Client: The target is a predicted secreted protein from Kriegella aquimaris: MGTLYFLNVEYTEKDSGKTIVLETVPFEFAVKLDENSTTGYLWEIAALPDHIKLVKKDLVLPKSRMAGATNSRIFEFSVKEKVAGRLGLNNCRPWDNNDIVDSFVLDFAIN
The starting nanobody, numbered sequentially along its chain, is: DVQLQASGGGSVQAGGSLRLSCVASQNISTFFLMGWYRQVPGSQRERVALIAVRRISYAGSVEGRFTISRDNAKNSIYLQMNNLKPEDSAVYYCRAKDFNDYWGQGTQVTVSS

Modelled complex:
Amino acid sequence: MGTLYFLNVEYTEKDSGKTIVLETVPFEFAVKLDENSTTGYLWEIAALPDHIKLVKKDLVLPKSRMAGATNSRIFEFSVKEKVAGRLGLNNCRPWDNNDIVDSFVLDFAIN
Amino acid sequence: DVQLQASGGGSVQAGGSLRLSCVASQNISTFFLMGWYRQVPGSQRERVALIAVRRISYAGSVEGRFTISRDNAKNSIYLQMNNLKPEDSAVYYCRAKDFNDYWGQGTQVTVSS
Repeated sequence: MGTLYFLNVEYTEKDSGKTIVLETVPFEFAVKLDENSTTGYLWEIAALPDHIKLVKKDLVLPKSRMAGATNSRIFEFSVKEKVAGRLGLNNCRPWDNNDIVDSFVLDFAIN
Repeated sequence: DVQLQASGGGSVQAGGSLRLSCVASQNISTFFLMGWYRQVPGSQRERVALIAVRRISYAGSVEGRFTISRDNAKNSIYLQMNNLKPEDSAVYYCRAKDFNDYWGQGTQVTVSS
């Protein structure tokens, strides 16, 4: 019970639009999103609040290597100071940030 | 159900203009993705225009002819469609996303040559 408070937090597509209240810092979290390698649409950070740092960006391949299988794109962030603002990502072509098919958002608030 | 209500479709001659409206039943300032798709019978819906995070996205076939906009006071998004072509004929659907992914019922646009 007492140690569960410090587990890494992972957000996925179902968490898009959530408001995250920053009660303590440092706070570390991940965003894990499906990425369809056959379409060429990749997740890119479009808005990043001050004091939230991207510390790692990874690609996790599916266990099956079949054509059309989706990858998981993982972004790991660290927040060392309380901050309000929007973390936003767009699913877009790497050669054309305006060729967008989806978005993901977390809104950070200070109480 | 009046969550997203699309209107403004109709019949026009090629080269003409139409303005589509989509009215939401709630404050649209909370949506982080809003826009328009279109579908012809037998095909999948295709993206036309999206207001996304800090960017506006247009399909290549409509860029320069169509303009998406939003009016938070009227809880509405719009699609101004200029220089319409017969290939623009379709049912146009609005989309809005927050926690949920909402779709309107559509409005028919028919462009005759």

Consultant: Every structure and outcome here is computed rather than measured.

Client: The first candidate has valine in place of the binder's Ser57 and serine in place of Arg95. Ser57 hydrogen-bonds to the target's backbone at Asn98 and Ile100, and Arg95 forms a salt bridge with its Asp102. Tell me if this compromises binding.

Consultant: Yes, predicted binding is badly compromised, with no reliable pose. Valine lacks a hydroxyl and serine a charge, so either loss could matter. The starting design remains the running best.

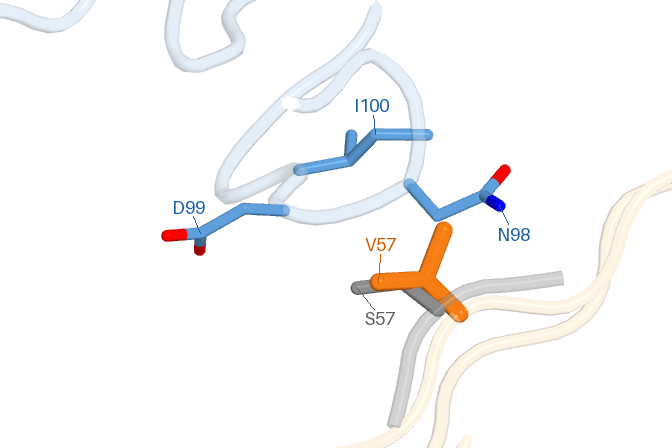
Valine in place of Ser57, overlaid on the earlier pose near target Asn98, Asp99 and Ile100, with the old side chain gray, the new orange and the target blue. Here and below, any dashes link polar atoms that lie close in one sampled model; a bond that most other predictions lack is treated as absent in the text.

Client: Next come arginine in place of Leu50, lysine in place of Arg55 and phenylalanine in place of Ser57. Leu50 rests on the target's Val101, and Arg55 on its Asn97 and Ile100. Better, worse or tie?

Consultant: Much worse, by prediction, and the binder finds no settled position. Charge beside Val101 or a ring in serine's small space could each be responsible.

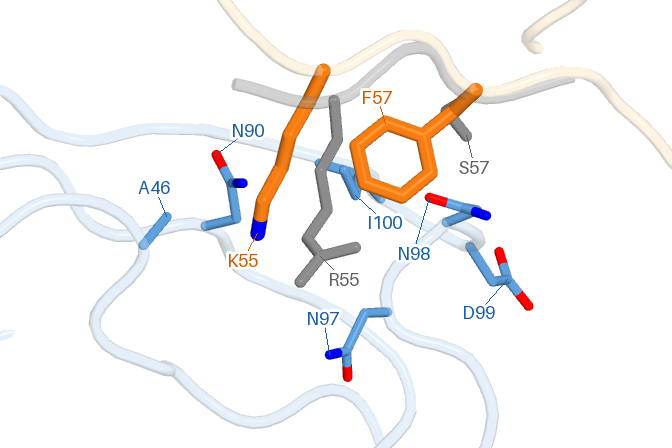
Lysine in place of Arg55 and phenylalanine in place of Ser57, overlaid on the earlier pose near target Asn97, Asn98 and Ile100.

Client: Take isoleucine in place of Leu50, serine in place of Ile56 and threonine in place of Asp98. Ile56 only grazes the target's Asn98, and Asp98 its Ser16. What happens to the complex's strength?

Consultant: It is predicted to fall sharply. Ile50 shifts from the target's Val101 to Ile100, and the other two make no lasting contact. Despite some new packing, the binder's Arg47 and Ser57 lose their hydrogen bonds to that Ile100 backbone, which may explain the drop.

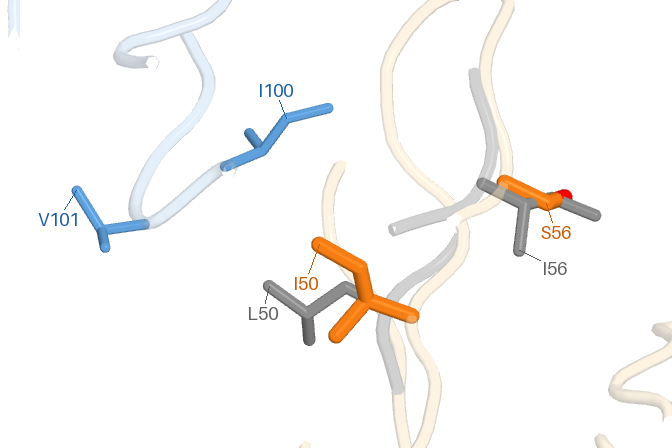
Isoleucine in place of Leu50 and serine in place of Ile56, with target Ile100 and Val101.

Client: Now serines in place of Ala52 and Val53. Ala52 touches the target's Ile100, while Val53 sits against its Ala46 and Gly88 and makes a backbone hydrogen bond to Asn90. Does binding suffer?

Consultant: Heavily, the prediction says, and no dependable pose emerges. Hydroxyls probably suit these nonpolar contacts poorly.

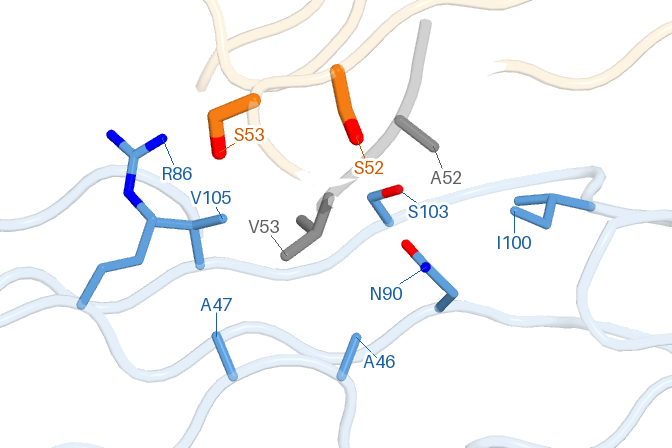
Serines in place of Ala52 and Val53, overlaid on the earlier pose near target Ala46, Asn90 and Ile100.

Client: How would you tag proline in place of Arg55 with tyrosine in place of Lys97, which pairs with the target's Asp102?

Consultant: Far worse, as modelled, with the placement uncertain. Proline lacks arginine's reach toward the target's Asn97 and constrains the backbone, while tyrosine cannot form a salt bridge.

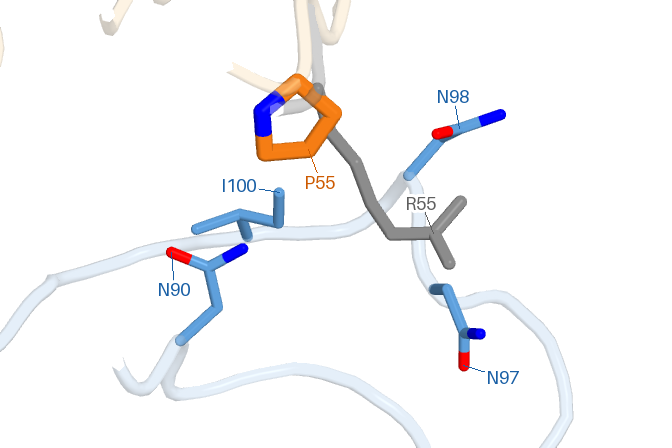
Proline in place of Arg55, overlaid on the earlier pose near target Asn97 and Ile100.

Client: This candidate has tyrosine in place of Phe32, methionine in place of Leu33 and tyrosine in place of Arg95. Phe32 lies across the target's Ser16, Gly17, Ser103 and Val105, and Leu33 meets its Asp102 and Ser103. What does that do to the complex?

Consultant: It greatly weakens it in the prediction. Without a trustworthy pose, I cannot tell which swap is responsible.

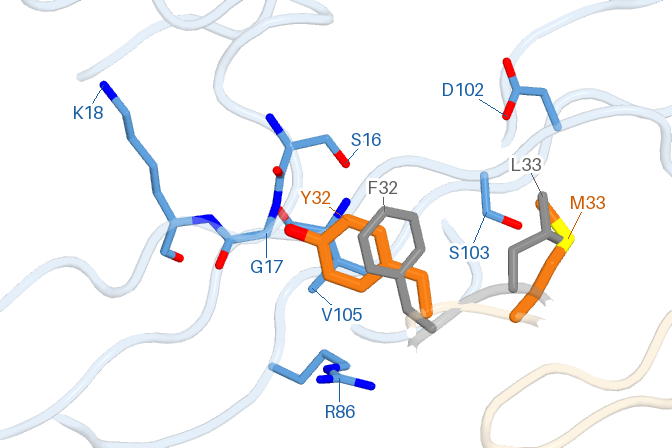
Tyrosine in place of Phe32 and methionine in place of Leu33, overlaid on the earlier pose near target Ser16, Asp102 and Ser103.

Client: Tell me if binding is compromised by glutamine in place of Arg55 and asparagine in place of Lys97, the partners of the target's Asn97 and Asp102.

Consultant: Yes, severely, in a prediction that yields no firm pose. Two positive charges leave a binder facing the acidic Asp99 and Asp102, a plausible cause.

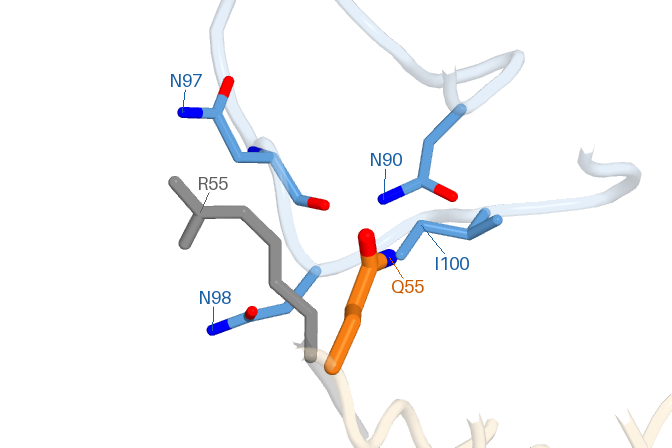
Glutamine in place of Arg55, overlaid on the earlier pose near target Asn97, Asn98 and Ile100.

Client: Tag this one: tyrosine in place of Phe32, arginine in place of Lys97 and valine in place of Phe99, which leans on the target's Lys18.

Consultant: Better, by prediction, and all three swaps enter the running best. Tyr32 keeps the ring's packing and adds a hydrogen bond to the target's Ser16, while Val99 touches its Gly17 and Lys18. These gains may outweigh the loss of both salt bridges to Asp102, from the binder's positions 95 and 97, though no single swap can take the credit.

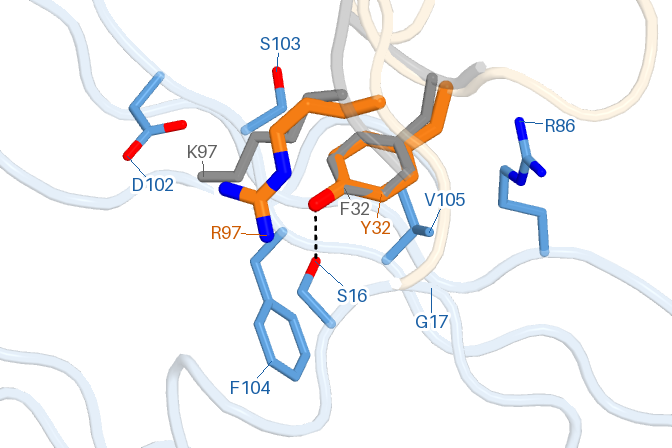
Tyrosine in place of Phe32 and arginine in place of Lys97, with target Ser16, Asp102 and Val105.

Client: From there, what comes of phenylalanine in place of Tyr32, glycine in place of Val53 and asparagine in place of Arg54, which rests on the target's Ala47?

Consultant: A much weaker predicted complex. Phe32 still packs but cannot hydrogen-bond to the target's Ser16, and Gly53 and Asn54 lose steady contact. Two separate patches are thinned, probably both at a cost.

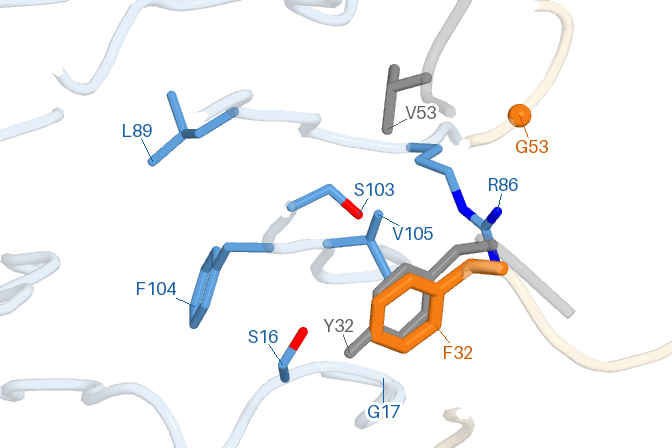
Phenylalanine in place of Tyr32 and glycine in place of Val53, with target Ser16, Leu89 and Val105.

Client: Consider phenylalanine in place of Tyr32, glutamate in place of Asp98 and serine in place of Asn100. Asp98 brushes the target's Ser16 and Gly17, and Asn100 has no regular partner. Is binding compromised?

Consultant: Yes, the expected loss is large. Glu98 and Ser100 change little at the interface, but the bond to the target's Ser16 goes, as does Val99's contact with its Lys18. That points to the tyrosine hydroxyl without isolating it.

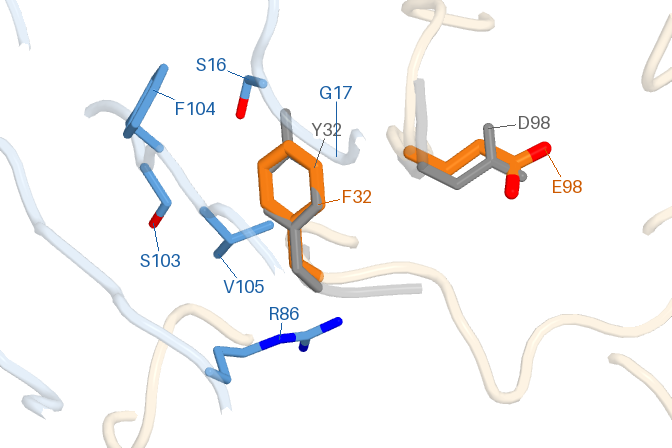
Phenylalanine in place of Tyr32 and glutamate in place of Asp98, with target Ser16 and Gly17.

Client: Better, worse or tie for tyrosine in place of Leu50, beside the target's Val101, and lysine in place of Arg97, which hardly reaches its Asp102?

Consultant: Far worse, as computed, with no convincing pose. Lysine has fitted here before, so I suspect the ring is too bulky against Val101.

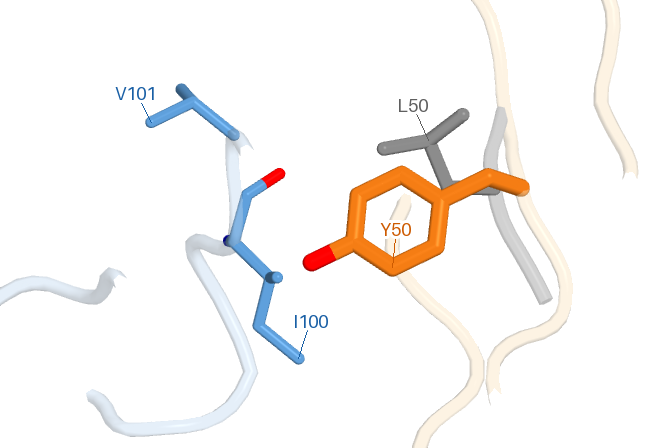
Tyrosine in place of Leu50, overlaid on the earlier pose near target Ile100 and Val101.

Client: What about lysine in place of Arg97 with threonine in place of Asp98, both only lightly touching the target? What does that do to the complex?

Consultant: It strengthens it in the prediction, and both swaps join the running best. Lys97 regains the salt bridge to the target's Asp102, while Thr98 still just skims its Ser16 and Gly17. The binder's Thr30 gains a backbone hydrogen bond to Arg86 and Leu33 packs against Ser103, though Val99 leaves Lys18. The bridge likely helps, as may removing a negative charge nearby. Tyr50 now looks more clearly responsible for the previous result.

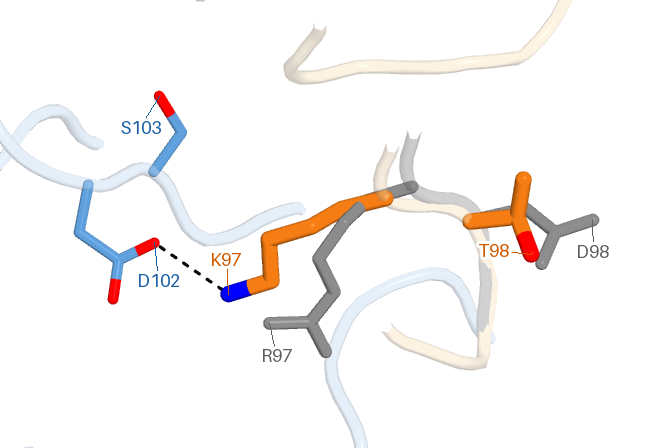
Lysine in place of Arg97 and threonine in place of Asp98, with target Asp102 and Ser103.

Client: Now glutamine in place of Ala52, lysine in place of Val53 and leucine in place of Arg95. The first two pack against the target's Ile100 and Ala46, and Arg95 by now only grazes its Val101 and Asp102. Does binding suffer?

Consultant: Yes, predicted binding drops steeply and the pose is unresolved. Long polar side chains probably fit badly where small nonpolar ones sat, though Leu95 may contribute.

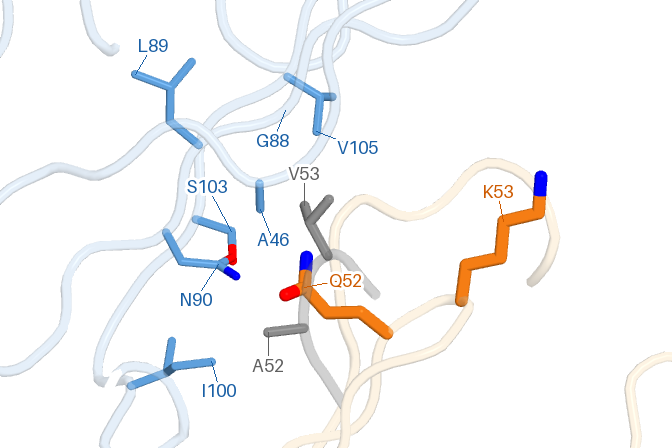
Glutamine in place of Ala52 and lysine in place of Val53, overlaid on the earlier pose near target Ala46, Gly88 and Ile100.

Client: Tag glutamate in place of Leu33, serine in place of Val53 and aspartate in place of Thr98. They replace contacts with the target's Ser103, its Ala46 and Gly88, and, faintly, its Ser16 and Gly17.

Consultant: Much worse, by prediction, without a credible pose. The added acids may repel the target's Asp102, and serine again gives up valine's nonpolar surface.

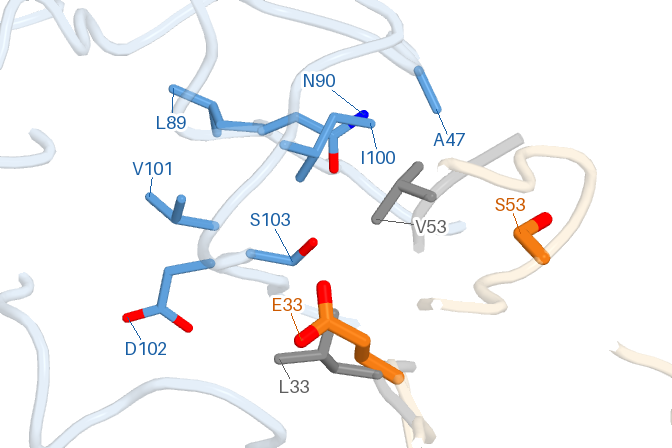
Glutamate in place of Leu33 and serine in place of Val53, overlaid on the earlier pose near target Asn90, Asp102 and Ser103.

Client: What do isoleucine in place of Leu50 and leucines in place of Ala52 and Ile56 do to the complex? The originals meet the target's Val101, Ile100 and, marginally, Asn98.

Consultant: They weaken it greatly, as modelled. Ile50 and Leu52 both press on the target's Ile100, and Leu56 has no stable contact. The binder's Tyr37 gains a hydrogen bond to the Val101 backbone, but Thr30, Tyr32 and Val53 lose contacts with the target's Arg86, Gly17 and Ala46, respectively. Crowding may be shifting the binder.

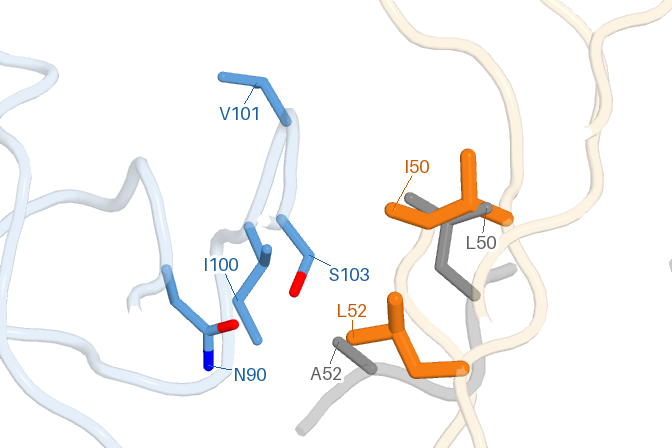
Isoleucine in place of Leu50 and leucine in place of Ala52, with target Ile100 and Val101.

Client: Take leucine in place of Phe31, asparagine in place of Tyr32 and isoleucine in place of Arg54. Phe31 brushes the target's Arg86, and the others hold its Ser16 patch and Ala47. Is binding compromised?

Consultant: Yes, badly, in a prediction with no clear pose. Asparagine cannot cover the surface that tyrosine spans, my main suspect among the three.

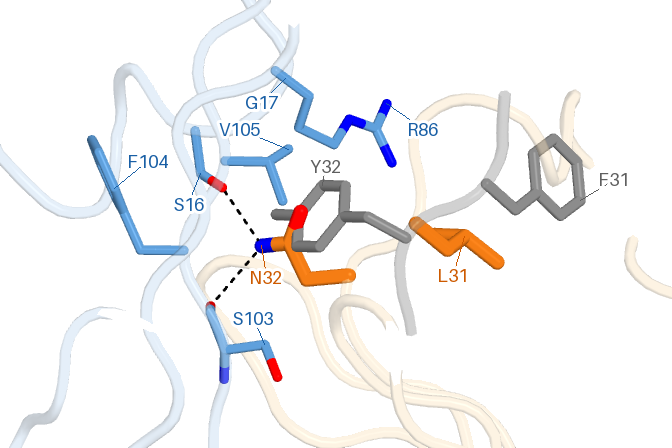
Leucine in place of Phe31 and asparagine in place of Tyr32, overlaid on the earlier pose near target Ser16, Arg86 and Val105.

Client: How would you tag serine in place of Ala52, against the target's Ile100, with phenylalanine in place of Val99, against its Gly17?

Consultant: Far worse, as predicted, and the binder's position is uncertain. Phe99 was compatible with the starting pose, while Ser52 has appeared only in candidates that lose theirs, so I lean toward the serine.

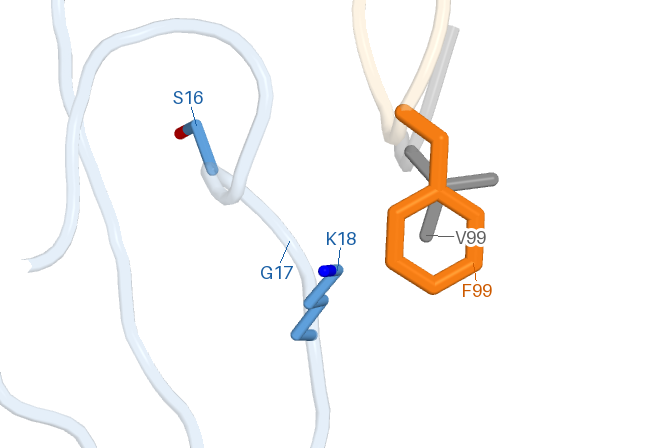
Phenylalanine in place of Val99, overlaid on the earlier pose near target Ser16, Gly17 and Lys18.

Client: Which design is best overall?

Consultant: The one with tyrosine in place of Phe32, threonine in place of Asp98 and valine in place of Phe99, with Lys97 restored. It is predicted to bind far better than the start, through a confidently modelled interface: DVQLQASGGGSVQAGGSLRLSCVASQNISTFYLMGWYRQVPGSQRERVALIAVRRISYAGSVEGRFTISRDNAKNSIYLQMNNLKPEDSAVYYCRAKTVNDYWGQGTQVTVSS

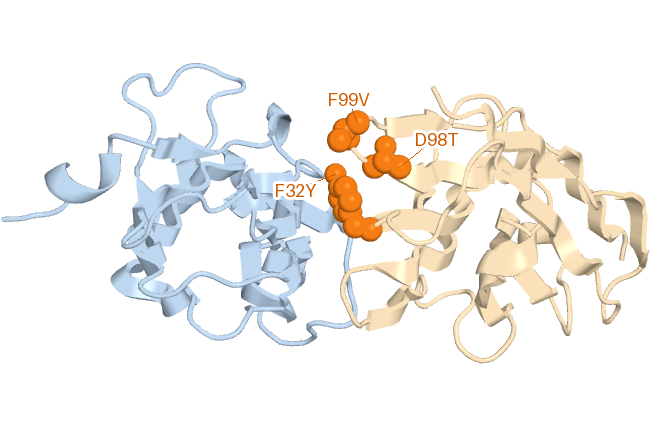
The final complex, target pale blue and binder pale orange, with side chains that differ from the start as orange spheres.

Client: What does this target want from a binder?

Consultant: The predictions favor tyrosine at binder position 32, covering the target's Gly17, Ser103 and Val105 and hydrogen-bonding to Ser16, with Leu33 and the small Val99 alongside. The target's stretch from Asn97 to Asp102 suits positive charges and hydrogen bond donors: the binder's Arg47 for Asp99, Lys97 for Asp102, Arg55 for Asn97 and Ser57 for the backbone. Nonpolar contacts favor a close fit, with Leu50 on the target's Val101, Ala52 on Ile100 and Val53 on Ala46 and Gly88.

The predictions argue against polar or bulkier replacements at binder positions 50, 52 and 53, even isoleucine at 50, and against losing the hydroxyls at 32 and 57 or adding acids near the target's Asp102. Since every candidate combines swaps, these preferences remain inferences.